# Fitting a helical minibinder to a PilZ domain-containing protein

The site on this PilZ domain-containing protein from Deferribacterales posed a problem of mixed chemistry. Positively charged side chains lay beside a hydrophobic stretch of helix, with aromatic loop residues nearby, so a binder had to accommodate both charge and oily surface.

Target sequence: MIERRQFHRFEDVPVRVRLRKENSGDYIEADMRDISIGGIKIRTDEAINIYEFYEILINFNDSAETAGITAKAKVWRIEPDTEKNNDISRFSALEFVSFEEGDRKIFTKFLAGFLMGSGTEVI

Starting binder, 91 residues: DEDEKIKKQIKPLFEEFEDLLEDFLFDLEEKEEEEGEEDEEELEELIQEISKFLDEMEVKFDRYKNGNLEPLKKLLKEFLDFMDKLDDEVQ

Here is the predicted structure of the unmutated complex.
């Protein structure tokens, strides 16, 4: 293999993340820790089940119910949140398995736009 | 190191844009076969435009991938601009 298919993660992207178990109830709010084109790491105060599939909503702006994308993701790792003294808080790593039609393009353009504002602005 | 970090983030996005355009190109080629003679000339022109763009971008990316950050960011912008142009043309 020429390279590991690891995606470099973005930690400072302003997004709102919500998720729910496929075809079920209410959405869970999540704190995004890092995100890439291939996956996302989140922190939640509610239980997330390893190896299960979730519908994830990612909104790119603070202006609430506006532009965003919907993806299907699989939980492949769960870690306890040792920074909080409560047994509910969890870090979860999810891998994107599919996107709603057109959303893969939207997401890629968003991340690319974020990158173009980086680096050269240091000076 | 910061520039190198950003360059590593650009490479996967560049590849994703290539995949998105290749998927679109495949759909257009499939549509051309179904349409037969109707609109065939317009579809073929679009197919060639996308194919040419992809070839050019691959060459430029190979040229710039181990160089300075700024040419790579400009290349990524060229991709974004092309995607926007296609959205306007296809509607």

The starting binder faced the site with helices 1 and 3. Each step edited the binder and was compared with the baseline, the best design up to that point. Every structure here was computed, and every gain, loss or tie was an estimate rather than a measurement.

## Step 1

Asp3→Gly, Lys8→Tyr and Leu69→Phe were made together. Lys8 had rested against target His8, while the other two had no lasting target contact. Predicted binding was reduced, and the variant could not be placed reliably. Glycine may have loosened helix 1, or either new ring may have fitted poorly.

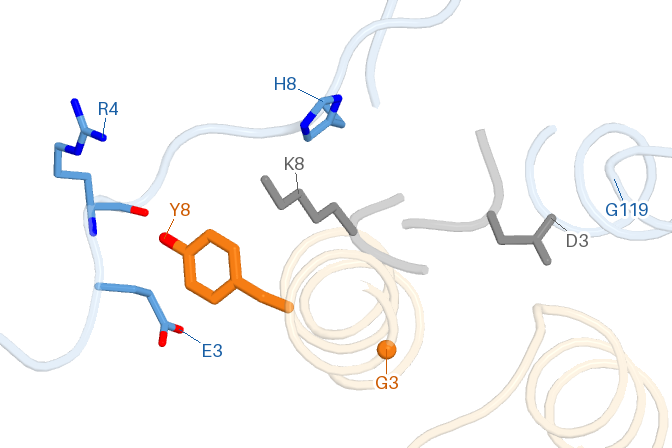
Lys8→Tyr and Asp3→Gly, overlaid on the baseline pose, with target Glu3, Arg4, His8 and Gly119; in close-ups, old side chains are gray, new ones orange and target residues blue. Only one of the repeated predictions is pictured each time, with dashes for its possible hydrogen bonds; the discussion ignores those that don't recur across predictions.

## Step 2

Asp3→Glu changed a residue with no steady partner, and Phe17→Tyr changed a ring lying against target Thr108, Lys109 and Ala112. Predicted binding was sharply reduced, with no dependable pose. Tyrosine's hydroxyl may have been hard to bury against the target helix, although that edit was not isolated.

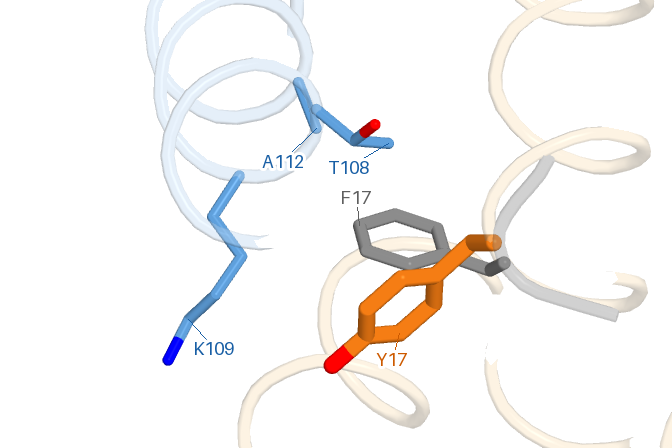
Phe17→Tyr, overlaid on the baseline pose, with target Thr108, Lys109 and Ala112.

## Step 3

This step combined Gln9→Arg, Leu69→Phe and Asp84→Asn. Gln9 had touched target His8, Phe10 and Leu115 and hydrogen-bonded to the Arg9 backbone; Asp84 had formed a salt bridge with target Lys109; Leu69 had no partner. The result was reduced predicted binding and an uncertain placement. Adding positive charge while removing an acid plausibly suited this basic site poorly.

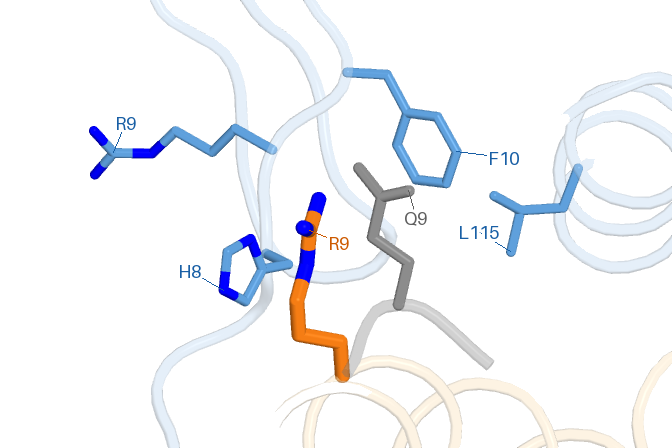
Gln9→Arg, overlaid on the baseline pose, with target His8, Arg9, Phe10 and Leu115.

## Step 4

Glu16→Asp, Lys73→Gln and Asp84→Gln came next. Glu16 had lain against target Ile37 and Thr108 and bridged to Arg104, Lys73 had touched target Met116, and Asp84 had paired with target Lys109. Predicted binding was greatly reduced, and no trustworthy arrangement emerged. A shorter acid at 16 and a neutral amide at 84 could have weakened charge pairing on both helices.

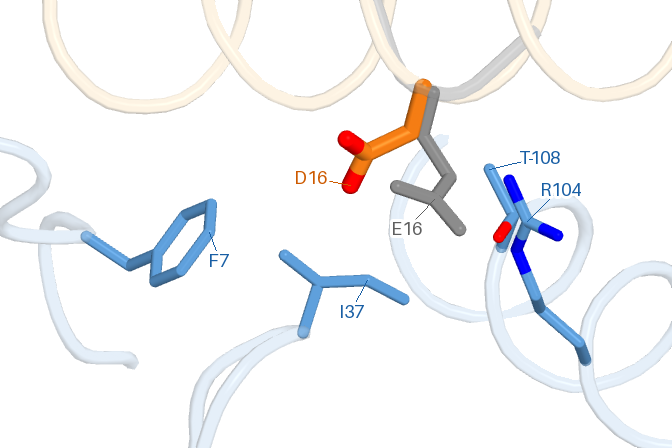
Glu16→Asp, overlaid on the baseline pose, with target Phe7, Ile37, Arg104 and Thr108.

## Step 5

Ile6→Leu altered a residue that grazed target Leu115, and Glu16→Ile replaced a partner of target Arg104. The pair reduced predicted binding and left the pose unresolved. Isoleucine could offer hydrophobic surface but no salt bridge, which seemed the likelier cost.

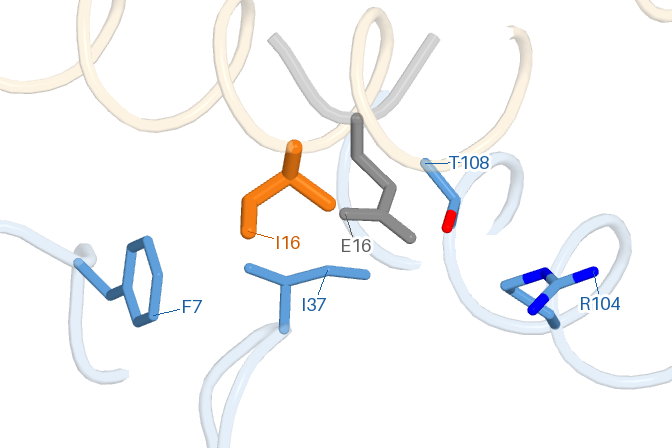
Glu16→Ile with target Phe7, Ile37, Arg104 and Thr108.

## Step 6

The edits were Glu15→Asn, Lys77→Tyr and Asp84→Tyr. Glu15 had no regular contact, Lys77 had leaned on target Met116, and Asp84 had bridged to target Lys109. A large reduction in predicted binding followed, without a credible pose. Losing two acids or crowding helix 3 with rings could each have contributed.

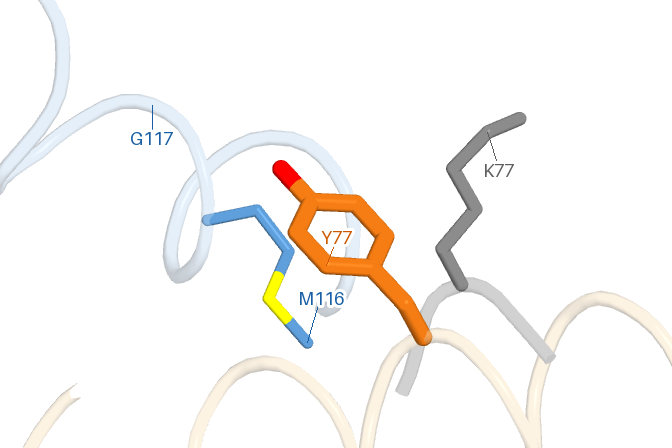
Lys77→Tyr with target Met116 and Gly117.

## Step 7

Glu15→His, Glu16→Trp and Phe17→Trp changed consecutive residues. Glu15 had been free, whereas Glu16 had engaged target Arg104 and, like Phe17, lain against Thr108. Predicted binding was reduced, and the binder's position became unclear. Adjacent tryptophans were perhaps too bulky, and neither could replace the lost charge.

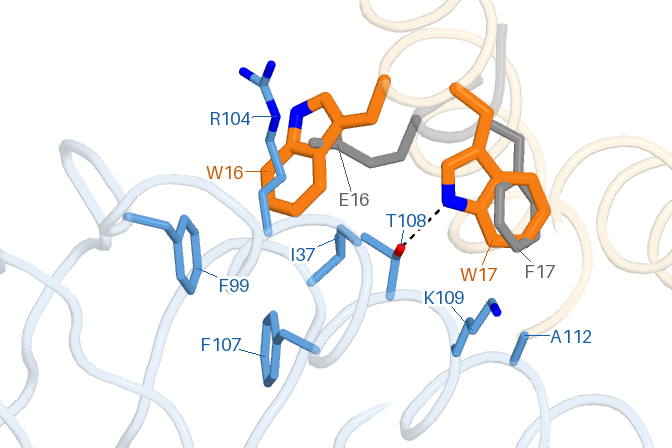
Glu16→Trp and Phe17→Trp with target Ile37, Phe99, Arg104, Phe107, Thr108, Lys109 and Ala112.

## Step 8

Leu13→Asn was paired with Leu20→Ile. Leu13 had nestled against target Leu111, Ala112 and Leu115, and Leu20 against target Arg104 and Lys105. This variant showed reduced predicted binding and no reliable placement. Putting a polar amide on the hydrophobic patch was the more obvious suspect.

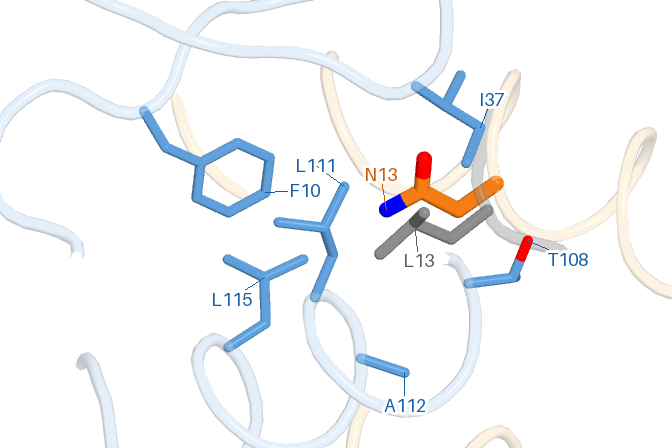
Leu13→Asn, overlaid on the baseline pose, with target Phe10, Ile37, Thr108, Leu111, Ala112 and Leu115.

## Step 9

Glu16→Asp returned alongside Asp19→Pro and Glu70→Tyr. Glu16 had bridged to target Arg104, Asp19 had only brushed it, and Glu70 had no steady contact. Predicted binding was strongly reduced, and the complex was poorly defined. Proline, which lacks a backbone amide hydrogen, may have disrupted helix 1 near the shortened acid.

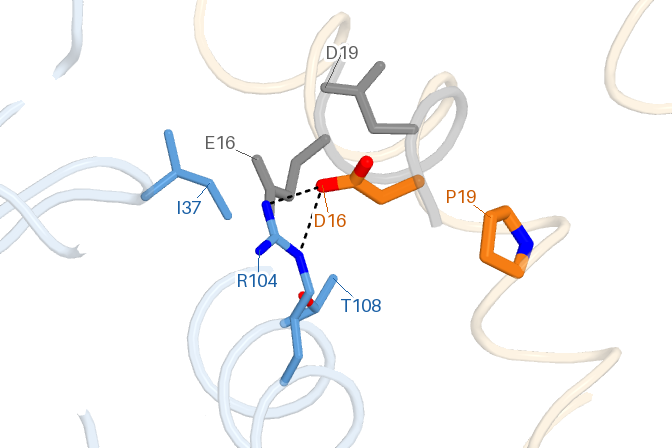
Glu16→Asp and Asp19→Pro with target Ile37, Arg104 and Thr108.

## Step 10

Pro12→Ile, Asp19→Ser and Leu20→Thr were combined. Pro12 had skimmed target Phe7, Asp19 had skimmed target Arg104, and Leu20 had covered Arg104 and Lys105. The edits reduced predicted binding and yielded no convincing pose. Threonine probably covered less of those long side chains, and both it and serine favor helices less than leucine does.

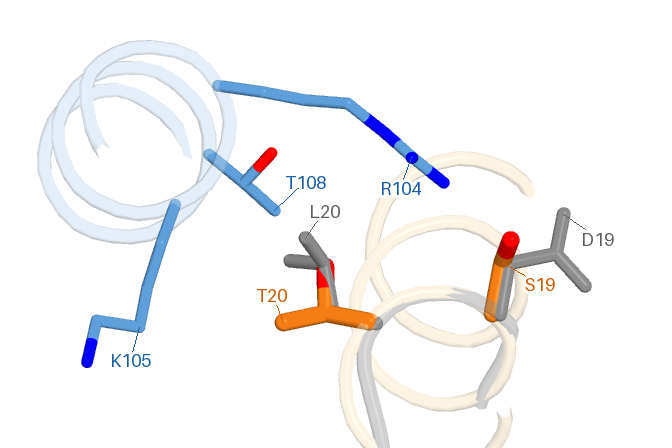
Leu20→Thr and Asp19→Ser, overlaid on the baseline pose, with target Arg104, Lys105 and Thr108.

## Step 11

Leu13→Glu and Glu16→Leu swapped the residue facing target Leu111, Ala112 and Leu115 with the one bridging to target Arg104. Predicted binding was heavily reduced, with the placement left in doubt. Composition had not changed, which suggested that location mattered: the acid would now face hydrophobic surface, and the leucine a charge.

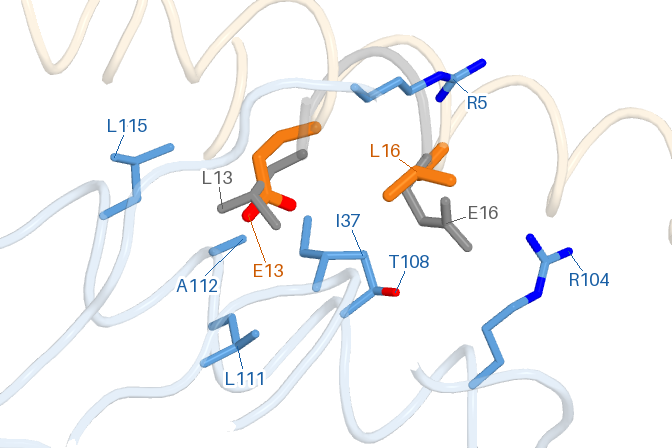
Leu13→Glu and Glu16→Leu with target Arg5, Ile37, Arg104, Thr108, Leu111, Ala112 and Leu115.

## Step 12

Asp19→Gln, Lys73→Glu and Met83→Val changed residues that had, respectively, grazed target Arg104, touched target Met116 and rested on target Lys105. Predicted binding came out reduced, and no pose could be trusted. Valine may have been too short, or glutamate a poor neighbor for methionine. The starting design remained the baseline.

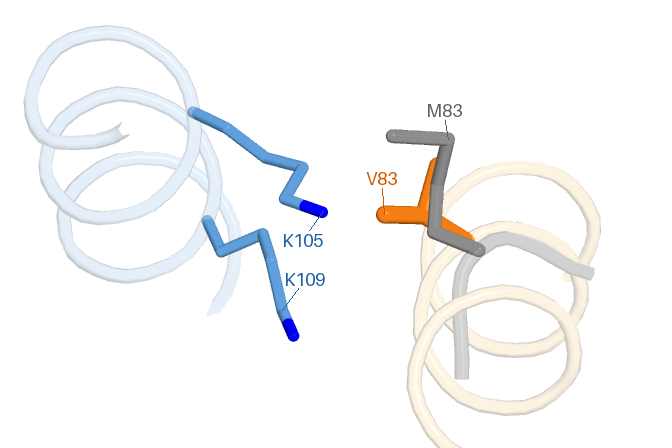
Met83→Val with target Lys105 and Lys109.

## Step 13

Pro12→Asp replaced the residue skimming target Phe7, and Lys73→Phe replaced one lying against target Met116. Predicted binding was greatly improved, and both edits entered the baseline.

Asp12 hydrogen-bonded to target His8, including its backbone, while Phe73 spread across target Leu115, Met116 and Gly119. Binder Leu20 gained contact with target Thr108, and binder Gln9 lost its contact with target His8. The ring probably suited this nonpolar surface better than lysine, glutamine or glutamate, and aspartate offered hydrogen bonds unavailable to proline or isoleucine side chains. Their separate contributions were unknown.

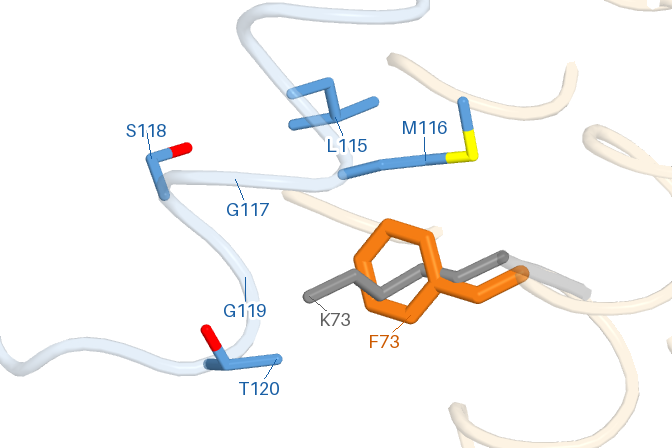
Lys73→Phe with target Leu115, Met116, Gly117, Ser118, Gly119 and Thr120.

## Step 14

Asp19→Lys, Asp23→Glu and Leu80→Ile were applied together. Asp19 had brushed target Arg104, Asp23 had bridged to it, and Leu80 had touched target Lys109, Ala112 and Met116. The three improved predicted binding and were carried forward.

Glu23 kept the bridge, Lys19 placed a like charge near Arg104, and Ile80 retained only Lys109. Binder Ile6 settled against target Leu115, but binder Leu20 left target Thr108, and binder Leu76 left target Ala112 and Met116. These contacts did not readily explain the gain; lysine and glutamate may have stabilized helix 1 better than the aspartates had.

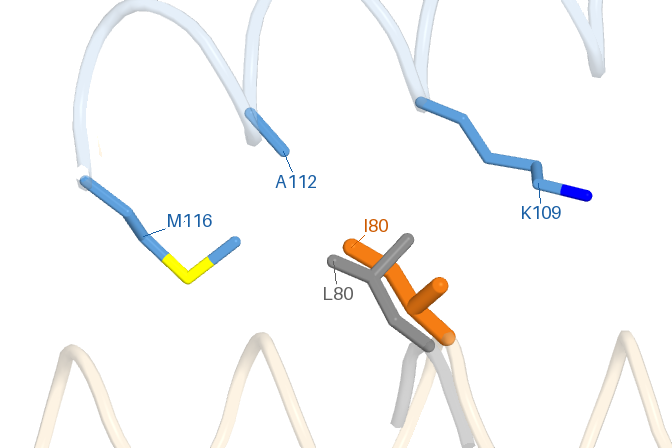
Leu80→Ile with target Lys109, Ala112 and Met116.

## Step 15

Lys8→Ala trimmed a residue touching target His8, and Leu69→Ile changed one without a partner. Predicted binding was essentially unchanged, so the baseline stood. Ala8 still reached His8, Ile69 stayed uninvolved, and binder Ile6 lost target Leu115. Lysine's length and charge appeared dispensable here.

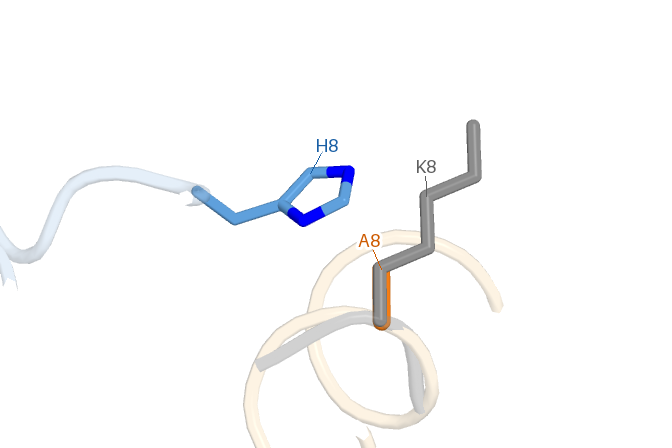
Lys8→Ala with target His8.

## Step 16

Glu2→Arg and Pro71→Glu edited positions with no persistent target contacts. They left predicted binding about the same and were not retained. Arg2 just reached target Ser118 and Gly119, Glu71 found no partner, and binder Ile80 slipped off target Lys109. Both edited positions seemed peripheral.

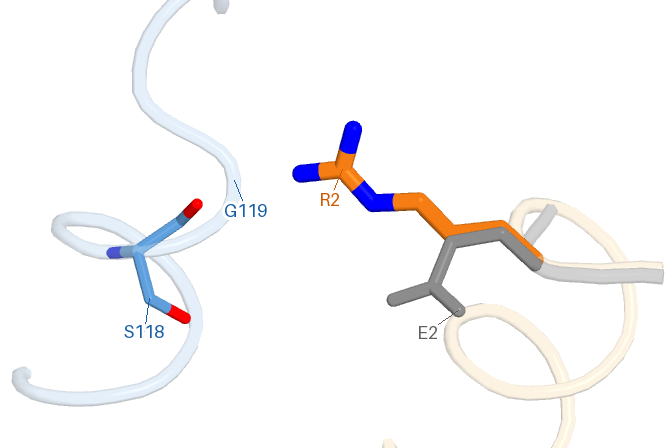
Glu2→Arg with target Ser118 and Gly119.

## Step 17

The edits were Lys8→Gln, Glu16→Val and Lys74→Ser. Lys8 had touched target His8, Glu16 had contacted target Ile37 and Thr108 while bridging to Arg104, and Lys74 had been free. Predicted binding was reduced, and the baseline held.

Gln8 kept His8, and Ser74 remained free. Val16 touched target Phe7, Ile37 and Thr108, but Arg104 lost its bridges to both position 16 and binder Glu23. Binder Leu13 also lost target Leu115. The added hydrophobic contact apparently could not make up for the missing charge pairs.

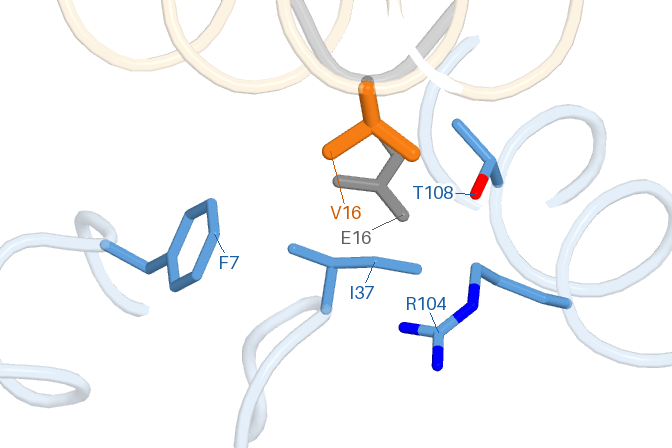
Glu16→Val with target Phe7, Ile37, Arg104 and Thr108.

## Step 18

Gln9→Ala accompanied Asp12→Glu. Gln9 had hydrogen-bonded to the target's Arg9 backbone and touched Phe10 and Leu115; Asp12 had touched target Phe7 and hydrogen-bonded to His8. Predicted binding was effectively unchanged, and neither edit was kept.

Ala9 touched target His8 and Leu115, while Glu12 lay against Phe7 and His8 and kept the backbone hydrogen bond. Binder Lys8 traded His8 for a hydrogen bond to the target's Gln6 backbone. Binder Ile6 and Leu13 lost target Leu115 and Phe10, respectively. The loop seemed to accept alternative contacts.

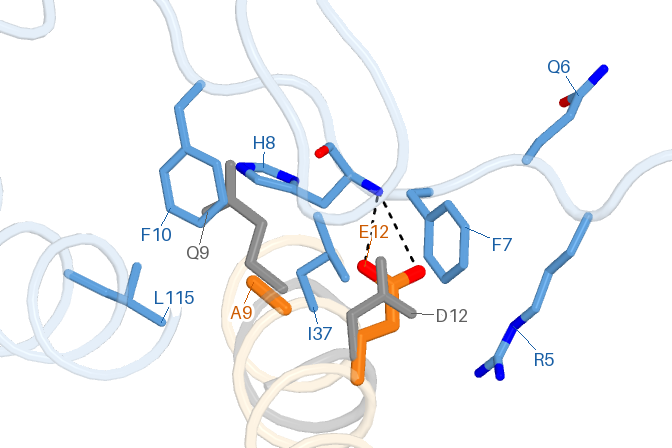
Asp12→Glu and Gln9→Ala with target Arg5, Gln6, Phe7, His8, Phe10, Ile37 and Leu115.

## What the predictions favor

The best design came from step 14 and carried Pro12→Asp, Asp19→Lys, Asp23→Glu, Lys73→Phe and Leu80→Ile. Its interface was modelled with confidence, and its predicted binding was much improved over the start.

Final binder: DEDEKIKKQIKDLFEEFEKLLEEFLFDLEEKEEEEGEEDEEELEELIQEISKFLDEMEVKFDRYKNGNLEPLFKLLKEFIDFMDKLDDEVQ

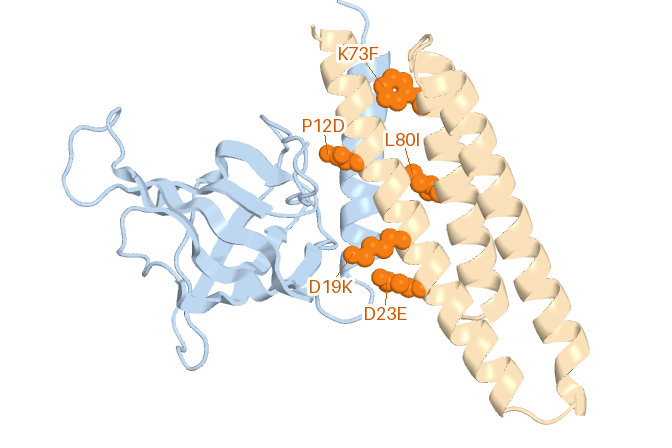
The final complex, with the target pale blue, the binder pale orange and side chains differing from the start as orange spheres.

Since edits always came in groups, preferences at single positions remained inferences. The predictions favored a hydrophobic center: binder Leu13 against target Phe10, Ile37, Leu111, Ala112 and Leu115, Phe17 against Thr108, Lys109 and Ala112, and Phe73 over Leu115, Met116 and Gly119. Binder Leu20 and Met83 supplied nonpolar surface beside target Lys105.

Around that center, the predictions favored acids facing the target's basic residues: binder Glu16 and Glu23 at Arg104, Asp84 at Lys109, and Asp87 at Lys105. At the loop, either aspartate or glutamate at binder position 12 could hydrogen-bond to the target's His8 backbone, while positions 8 and 9 tolerated alanine.

Every variant that replaced Glu16 or Asp84 had reduced predicted binding, even with aspartate at 16. The predictions also argued against polar residues at 13, larger rings at 17, β-branched residues at 20 and 83, and proline at 19.